The target was NSA47_07420, a UPF0303 protein from Bacillota.

Target sequence: MDLDKLLEKYQVELDTLVFDDFTNETALKIGLHIIEVAKKNNNKITIDINRFNHQIFHYSFENTTPDKDLWVSRKRNVVEHFFVSSIYMATKLKKDNTNLWDKYGLSPAQYAAVGGSFPIIVKNIGVIGSITVSGLKPEEDHGLVVTSIRNYLNTAH

Starting minibinder, 65 residues: MAEIVAVKYDGENEQGEEIFRAEVKKPITEEEAEENGEIIAERLKKYFPDAKGVAAFIFPAEFYQ

Predicted complex (target, then binder):
């Protein structure tokens, strides 16, 4: 696996998956799309969309457990601390052969650099929140989020 | 002009105004901070249409990477 190429890929996502506006309706549409894709694939996930420290969408599939909420929080905290996707951070730490505790003094109890959380980036404002999925492999959690953002952005609205 | 990377909610003041912290990559002057704070506050109003006011204060981002 070429970590530099992965970082380039994740940086392109950060540079291109940018909103003109992010309303509660935006969150609902993206959240429902994530649910729809997860149902088709028989995936059991927890979804959280947070804007300005306000939970504006949350859904947990049947048979998910409370630990999924903890994973959501830990992934979201990385996005909201570093302003990049949690998989970008995971990849960068792997490339640098370090971890959040050693490099930044951030406890694994509150922070997890694991794919599945992506910043809500609004043009001319910046990062204002996060979209997070937990329950699949890190790359699959991440892919579900970014694919659903891309679907929203490519749809007339 | 400042390069804003993130905007975070910082609570409601006693006058009922919604307060935000806007984080920038690079240091800016006090005058630029005031001007950019006013611009960001105006852009945020659409998210808080019933708020008595919106204010944004500019801070350097310490962990932008």
């Amino acid at each position: 696996m070429d970590l530099d190429k992965l970082l380039e890929k994740y940086q392109v996502e950060l540079d291109t998956l940018v909103f003109d506006d992010f309303t509660n309706e935006t969150a609902l549409k993206i959240g429902l799309h994530i649910i729809e894709v997860a149902k088709k694939n028989n995936n059991k996930i927890t979804i959280d969309i947070n804007r300005f420290n306000h939970q504006i969408f949350h859904y947990s599939f049947e048979n998910t457990t409370p630990d999924k909420d903890l994973w959501v929080s830990r992934k979201r905290n990385v996005v909201e601390h570093f302003f990049v996707s949690s998989i970008y951070m995971a990849t960068k730490l792997k490339k640098d052969n370090t971890n959040l505790w050693d490099k930044y003094g951030l406890s694994p109890a509150q922070y997890a650099a694991v794919g599945g959380s992506f910043p809500i980036i609004v043009k001319n404002i910046g990062v204002i929140g996060s979209i997070t999925v937990s329950g699949l492999k890190p790359e699959e959690d991440h892919g579900l989020v970014v694919t659903s953002i891309r679907n929203y952005l490519n749809t007339a609205h | 002009m400042a390069e804003i990377v993130a905007v975070k909610y910082d609570g409601e003041n006693e006058q009922g105004e919604e307060i935000f912290r806007a984080e920038v990559k690079k240091p800016i002057t006090e005058e630029e901070a005031e001007e950019n704070g006013e611009i960001i506050a105006e852009r945020l109003k659409k998210y808080f249409p019933d708020a008595k006011g919106v204010a944004a204060f500019i801070f350097p981002a310490e962990f932008y990477q």

The site centred on a target strand containing Ile125 and Val127, flanked by two loop phenylalanines, Phe52 and Phe83. Binder Val5 and Val7, in the first strand, made backbone hydrogen bonds with target Val127. All structures and binding effects described here were computed, and none was measured. Each variant introduced mutations into the current lead, the best binder up to that point.

The first variant changed glutamate 23 to proline and tyrosine 64 to arginine. Glu23, in the second strand, had grazed target Phe83, and the loop residue Tyr64 had rested against it. The result was a large predicted loss. No reliable binding arrangement emerged, perhaps because proline disrupted the strand or an aromatic contact was removed.

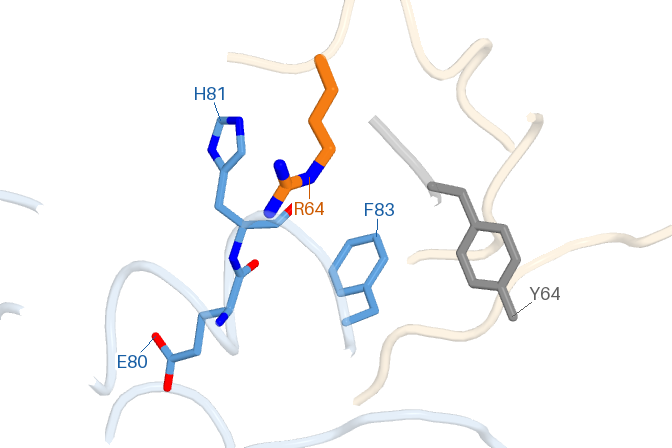
Tyrosine 64 to arginine, overlaid on the earlier pose near target Glu80, His81 and Phe83, with the old side chain gray, the new one orange and target residues blue. These views use one predicted model apiece and draw its polar contacts as dashes; the text counts only contacts that most of the models share.

Next came alanine 6 to threonine, glutamate 23 to aspartate and phenylalanine 48 to histidine. Ala6 had sat against target Phe83 and Val127, Glu23 had skimmed Phe83, and loop residue Phe48 had met target Phe52. This was a far poorer predicted binder. It could not be placed with confidence; threonine may have crowded the paired strands, and histidine may have been too polar for Phe52.

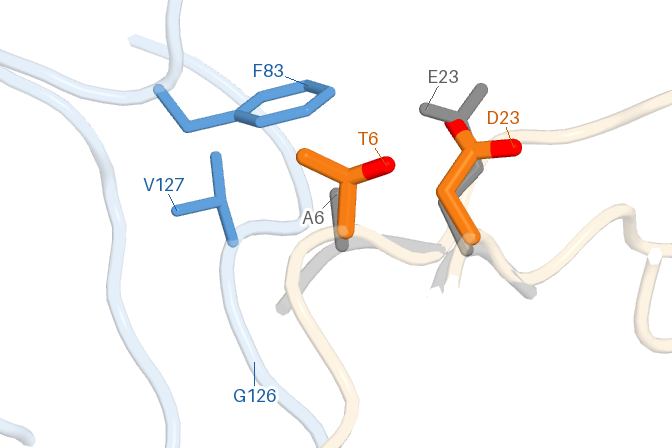
Alanine 6 to threonine and glutamate 23 to aspartate, overlaid on the earlier pose beside target Phe83, Gly126 and Val127.

Another variant combined isoleucine 4 to valine, glutamate 12 to lysine and isoleucine 58 to methionine. Loop residue Ile4 had brushed target Ile125 and Gly126, while the other two, both in strands, had no lasting target contact. A predicted gain made this the current lead. The new residues added no contacts, though binder Glu23 settled against target Phe83. Any benefit was probably indirect.

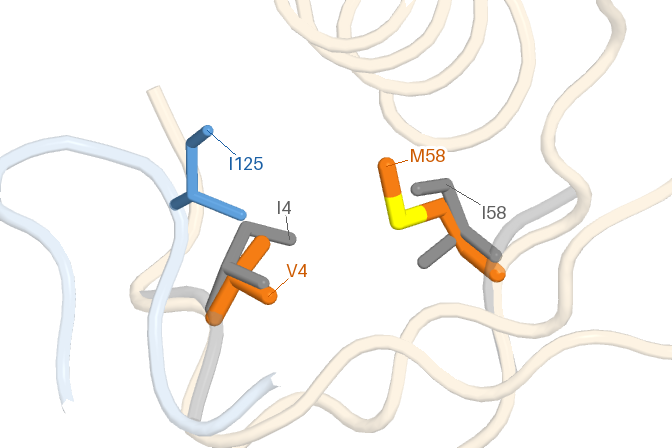
Isoleucine 4 to valine and isoleucine 58 to methionine, with target Ile125.

Glutamate 23 to tyrosine was then paired with alanine 61 to serine. Glu23 had lain against target Phe83, which loop residue Ala61 only just reached. The pair was computed to be favorable and was carried forward. Tyr23 kept the Phe83 contact, Ser61 had no steady partner, binder Lys8 gained packing with target Glu80, and binder Leu44 left target Ile125. An aromatic ring plausibly suited Phe83 better than a carboxylate, though tyrosine was not tested alone.

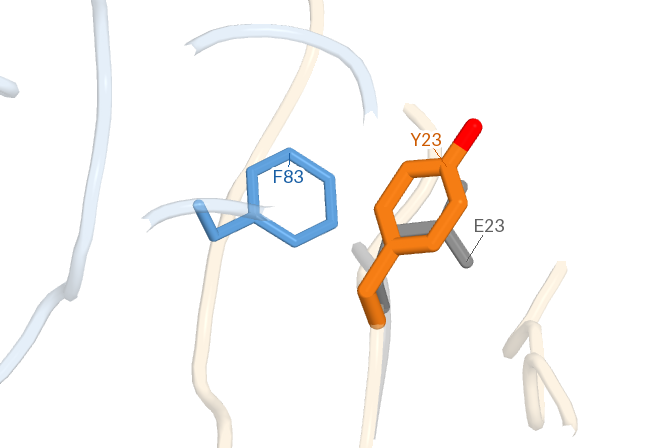
Glutamate 23 to tyrosine beside target Phe83.

The following variant changed arginine 43 to tryptophan, leucine 44 to phenylalanine and phenylalanine 63 to tyrosine. From the helix, Arg43 had touched target Asn124 and Ile125 and hydrogen-bonded to the Asn124 backbone, while Leu44 had met target Phe52. Loop residue Phe63 by then lay on target Phe83. The outcome was a predicted loss. Trp43 contacted target Val122 and Ile125, Phe44 added Ile125, and Tyr63 moved to target His81, Phe82 and Tyr104, hydrogen-bonding to His81. These contacts apparently did not repay losing the arginine's hydrogen bond and the packing of binder Val7 and Phe48 against target Ile125 and Phe52, respectively.

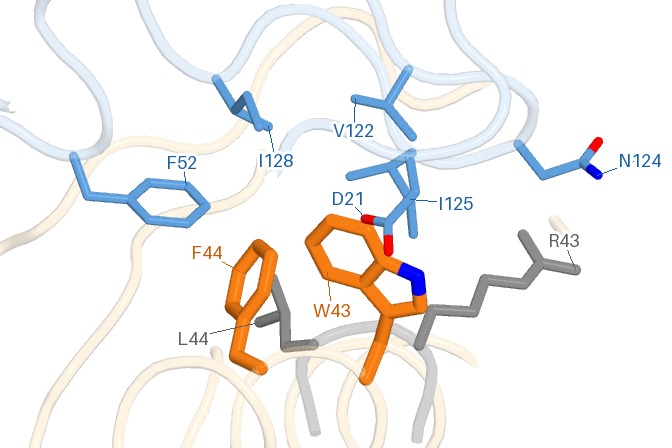
Arginine 43 to tryptophan and leucine 44 to phenylalanine, near target Phe52, Val122, Asn124 and Ile125.

Valine 4 to phenylalanine, valine 5 to methionine and phenylalanine 63 to leucine were tried together. Val4 had lightly touched target Ile125 and Gly126, and the other two had leaned on target Phe83. The variant was a poorer predicted binder than the current lead. Those contacts persisted, and Leu63 added target Phe82, but binder Lys8 and Arg43 lost packing with target Glu80 and Asn124, respectively. Extra bulk near the strand's start may have shifted the binder.

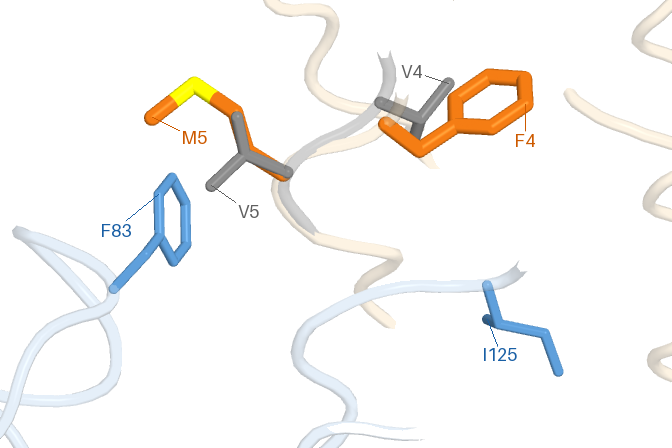
Valine 5 to methionine and valine 4 to phenylalanine, with target Phe83 and Ile125.

The next mutations were lysine 8 to phenylalanine, tyrosine 23 to isoleucine and glutamine 65 to glutamate. Lys8, in the first strand, had lain along target Glu80 and Phe83 and hydrogen-bonded to the Glu80 backbone. Tyr23 had met Phe83, and terminal Gln65 had grazed target Lys103 and Tyr104. A large predicted loss followed. Phe8 and Ile23 kept the packing, but the hydrogen bond vanished, Glu65 had no steady partner, and binder Phe63 left Phe83. The new shapes may have fitted poorly around that ring.

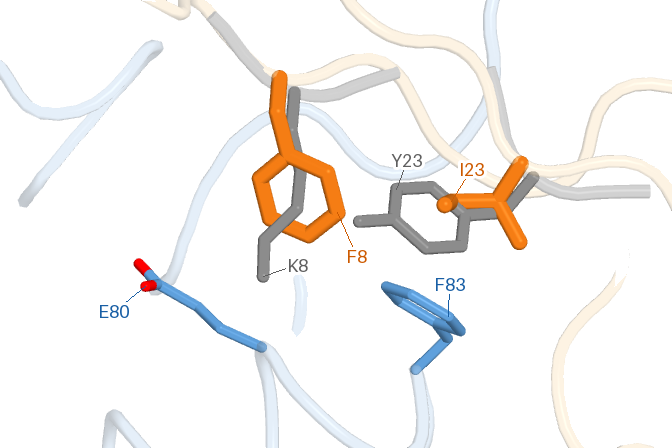
Lysine 8 to phenylalanine and tyrosine 23 to isoleucine, beside target Glu80 and Phe83.

Alanine 6 to lysine came with phenylalanine 20 to tyrosine and tyrosine 23 to valine. Ala6 and Tyr23 had shared target Phe83, while Phe20, in the second strand, had contacted target Phe52. The set was computed to be strongly unfavorable. No dependable complex was predicted, possibly because lysine needed more room than the paired strands allowed.

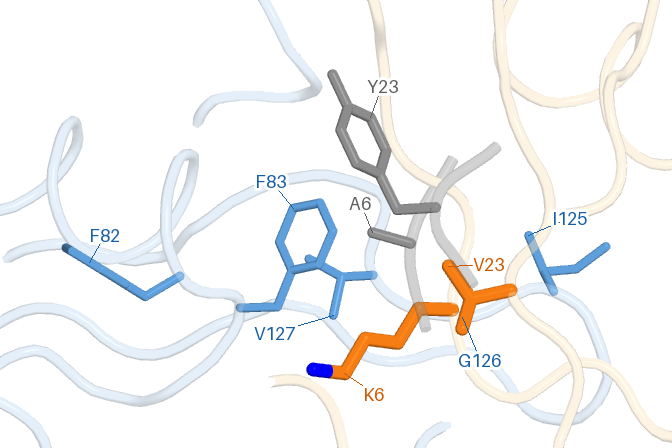
Alanine 6 to lysine and tyrosine 23 to valine, near target Phe82, Phe83 and Val127.

Valine 7 to glutamate was combined with tyrosine 23 to methionine and glutamine 65 to arginine. Val7's side chain had touched target Phe52 and Ile125, Tyr23 had rested on target Phe83, and Gln65 had skimmed target Lys103 and Tyr104. This gave a much poorer predicted binder. Its placement was uncertain, and a charge among the hydrophobic neighbours of position 7 was a likely cost.

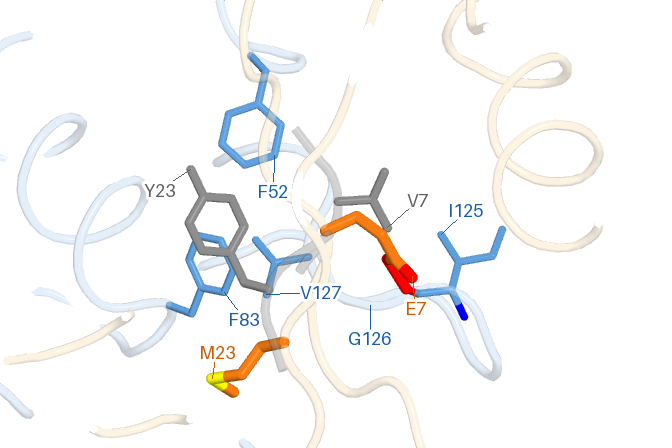
Valine 7 to glutamate and tyrosine 23 to methionine, with target Phe52, Phe83, Ile125 and Val127.

Alanine 6 to serine and lysine 8 to leucine both altered the first strand. Ala6 had adjoined target Phe83 and Val127, and Lys8 had engaged target Glu80 and Phe83. The predicted loss was large. Ser6 kept its packing and added a hydrogen bond to the Val127 backbone, but Leu8 made only glancing contacts. The new bond seemingly could not offset the disengagement at position 8 or the cost of burying a hydroxyl.

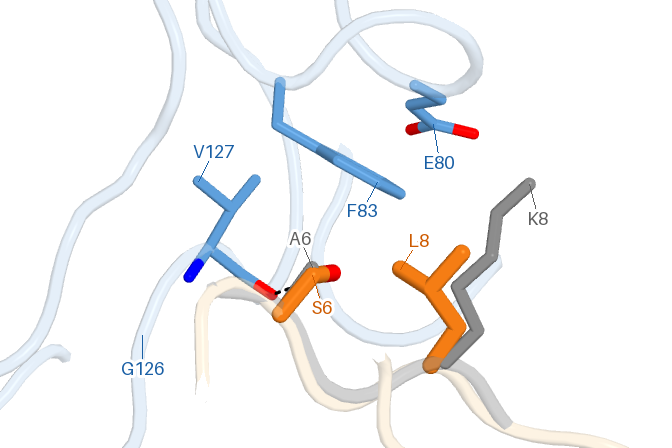
Alanine 6 to serine and lysine 8 to leucine, beside target Glu80, Phe83 and Val127.

Another variant carried tyrosine 23 to arginine, leucine 44 to phenylalanine and lysine 46 to leucine. Tyr23 and Leu44 had met target Phe83 and Phe52, respectively, and helix residue Lys46 had formed a salt bridge with target Asp21. It was computed to be highly unfavorable. Without a trustworthy arrangement the cause remained unclear, although leucine could not have kept the salt bridge.

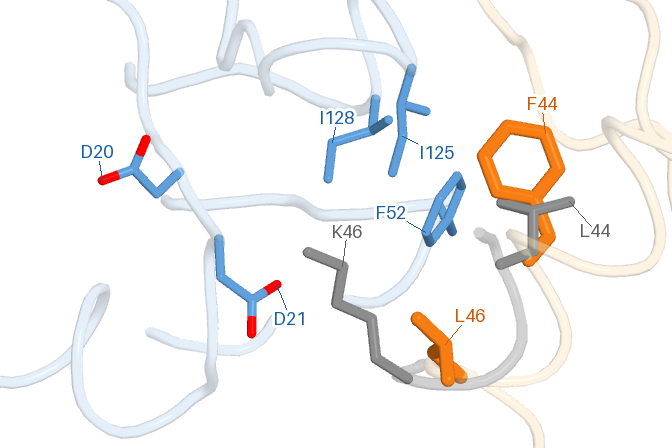
Leucine 44 to phenylalanine and lysine 46 to leucine, near target Asp21, Phe52 and Ile125.

Alanine 6 to arginine was tested with phenylalanine 48 to alanine. Ala6 had contacted target Phe83 and Val127, and Phe48 had leaned on target Phe52. Together they produced a large predicted loss. Arg6 retained both neighbours, whereas Ala48 lost steady contact with the target. Crowding at the strand and thinner cover for Phe52 could each have contributed.

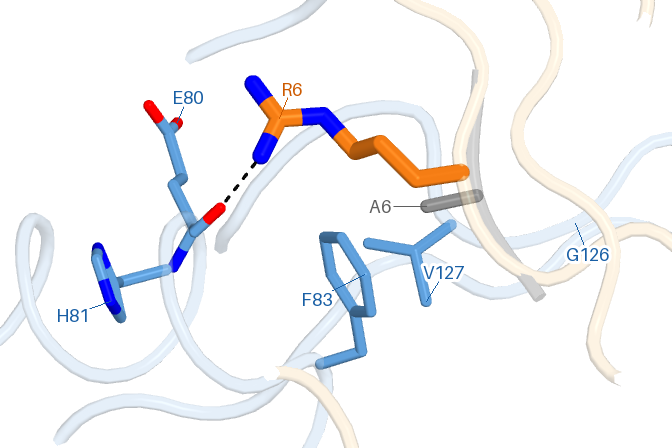
Alanine 6 to arginine among target Glu80, His81, Phe83 and Val127.

Tyrosine 9 to lysine, phenylalanine 20 to glutamine and glutamine 65 to histidine came next. Both aromatic strand residues had pressed against target Phe52, while Gln65 had brushed target Lys103 and Tyr104. The variant was a far poorer predicted binder. It found no convincing position, probably because polar side chains replaced part of the hydrophobic cluster around Phe52.

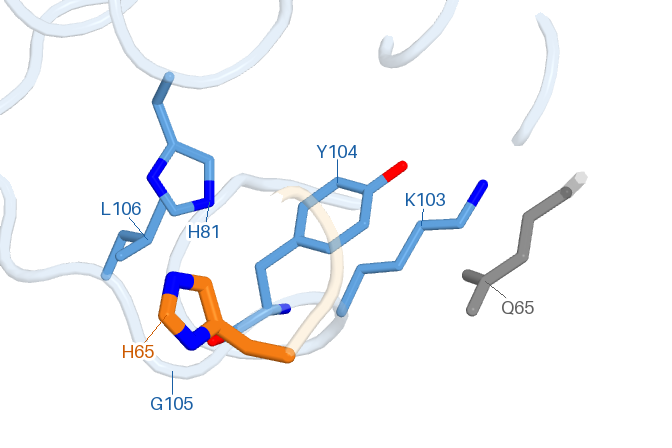
Glutamine 65 to histidine, overlaid on the earlier pose near target His81, Lys103 and Tyr104.

Tyrosine 23 to tryptophan was paired with arginine 43 to methionine. Tyr23 had lain on target Phe83, and Arg43 had engaged target Asn124 and Ile125. The pair was computed to be unfavorable. Both replacements kept those neighbours, but Met43 lacked the hydrogen bond to the Asn124 backbone. This suggested, as Trp43 had, that the bond mattered, though the larger ring at position 23 might have shared the blame.

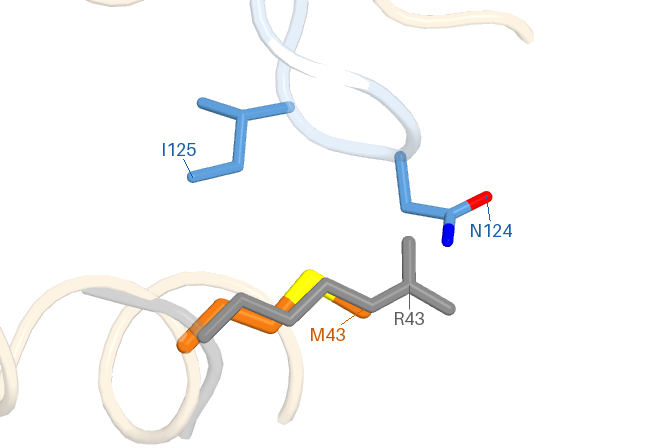
Arginine 43 to methionine beside target Asn124 and Ile125.

The next variant changed lysine 8 to methionine and lysine 46 to glutamine. Lys8 had hydrogen-bonded to the backbone of target Glu80, and Lys46 had paired with target Asp21. Predicted binding was essentially unchanged, and the current lead stayed. Met8 lay against target Phe83, Val127 and Ile128, Gln46 hardly reached Asp21, and binder Tyr47 lost its hydrogen bond to Asp21. New hydrophobic packing by the flexible methionine may have balanced the missing polar contacts.

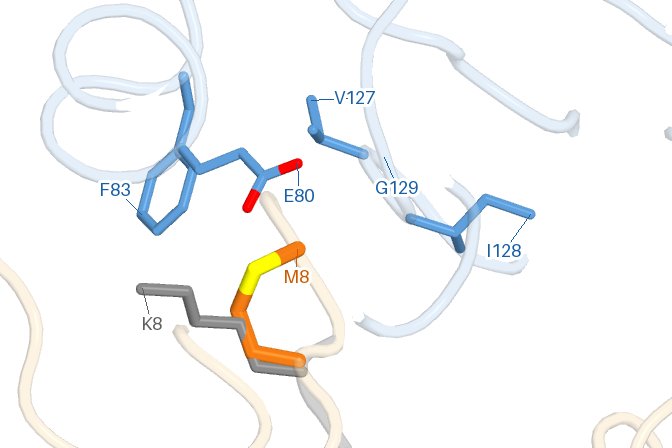
Lysine 8 to methionine, with target Glu80, Phe83, Val127 and Ile128.

Valine 5 to tyrosine and alanine 6 to leucine replaced strand neighbours that had both contacted target Phe83 and Val127. The result was a much poorer predicted binder. Tyr5 kept its backbone bond but left Phe83, Leu6 extended to target Glu80, and binder Lys8 lost both Glu80 and Phe83. Leucine appeared to have displaced the lysine, and new contacts from binder Lys25 and Ile40 to target Phe83 and Ile125, respectively, did not compensate.

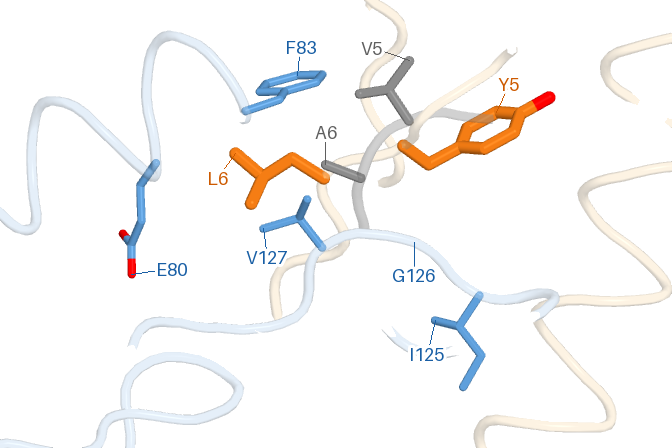
Alanine 6 to leucine and valine 5 to tyrosine, near target Glu80, Phe83, Ile125 and Val127.

Glutamate 38 to lysine, in the helix, was combined with alanine 55 to lysine, in the third strand. Neither old residue had steadily touched the target. This was a better predicted binder and became the current lead. The lysines also stayed off the interface, while binder Lys8 and Phe63 lost packing with target Glu80 and Phe83, respectively. The contacts did not explain the gain.

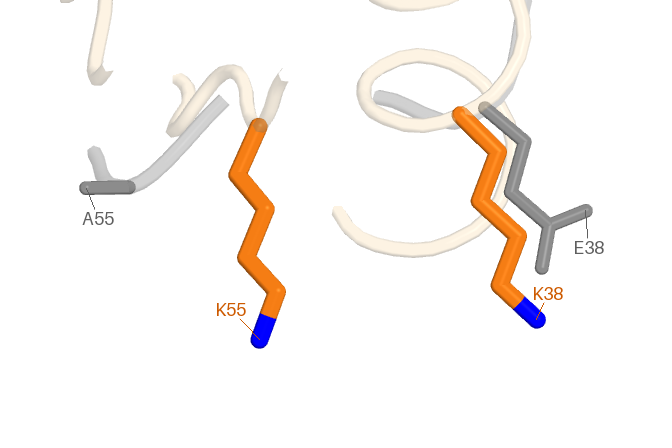
Glutamate 38 to lysine and alanine 55 to lysine, with no target residue near enough to draw.

Alanine 6 to serine was also tried with tyrosine 9 to alanine and isoleucine 40 to valine. Ala6 had met target Phe83 and Val127, Tyr9 had rested on target Phe52, and helix residue Ile40 had grazed target Asn124. The combination gave a large predicted loss. Ser6 again bonded to the Val127 backbone, Ala9 still reached Phe52, and Val40 had no steady contact. Binder Phe63 and Tyr64 picked up target Met89 and Phe83, respectively, while binder Lys46 lost packing with target Asp21. A buried hydroxyl or the missing tyrosine ring may have been responsible.

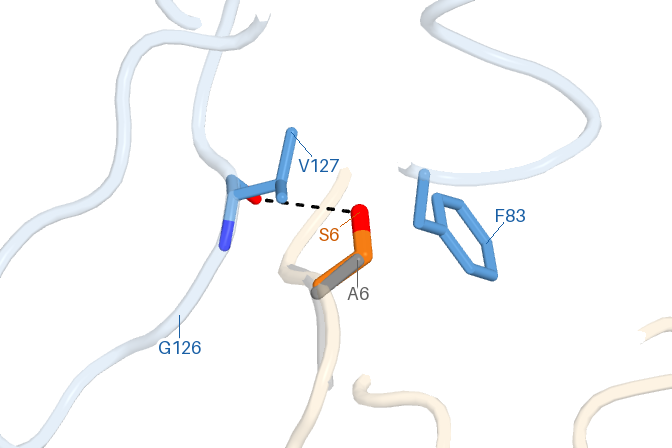
Alanine 6 to serine beside target Phe83, Gly126 and Val127.

The best design overall carried isoleucine 4 to valine, glutamate 12 to lysine, glutamate 23 to tyrosine, glutamate 38 to lysine, alanine 55 to lysine, isoleucine 58 to methionine and alanine 61 to serine. It was a far better predicted binder than the starting design, with a confidently modelled interface.

Final sequence: MAEVVAVKYDGKNEQGEEIFRAYVKKPITEEEAEENGKIIAERLKKYFPDAKGVKAFMFPSEFYQ

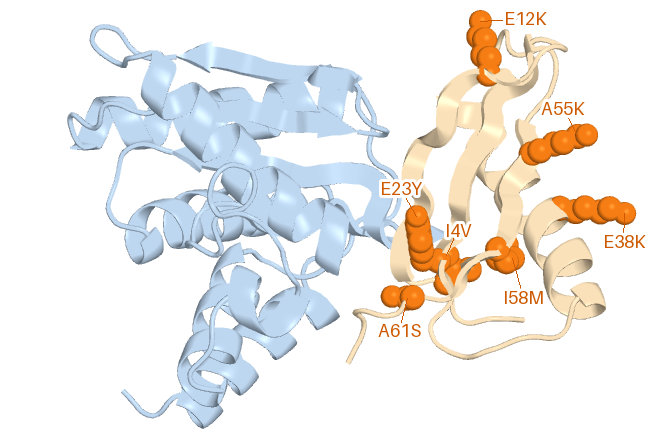
The whole final complex, with the target pale blue, the binder pale orange and side chains that differ from the start as orange spheres.

The predictions favored a binder that paired its first strand with target Val127 and covered both flanking phenylalanines, although mutations always came in groups, so each positional preference was an inference. Around target Phe83, the favored binder residues were valine at 5, a small alanine at 6, a long unbranched lysine or methionine at 8, and tyrosine at 23. Around target Phe52, they were the hydrophobic and aromatic Tyr9, Phe20, Leu44, Tyr47 and Phe48, with Val7 against target Ile125. At the rim, binder Arg43 supplied a hydrogen bond to target Asn124, and binder Lys46 and Tyr47 engaged target Asp21, though those Asp21 contacts appeared replaceable. The predictions argued against bulk or polarity at position 6, charge at 7, rigid or branched side chains at 8, and small or polar replacements for the rings surrounding target Phe52.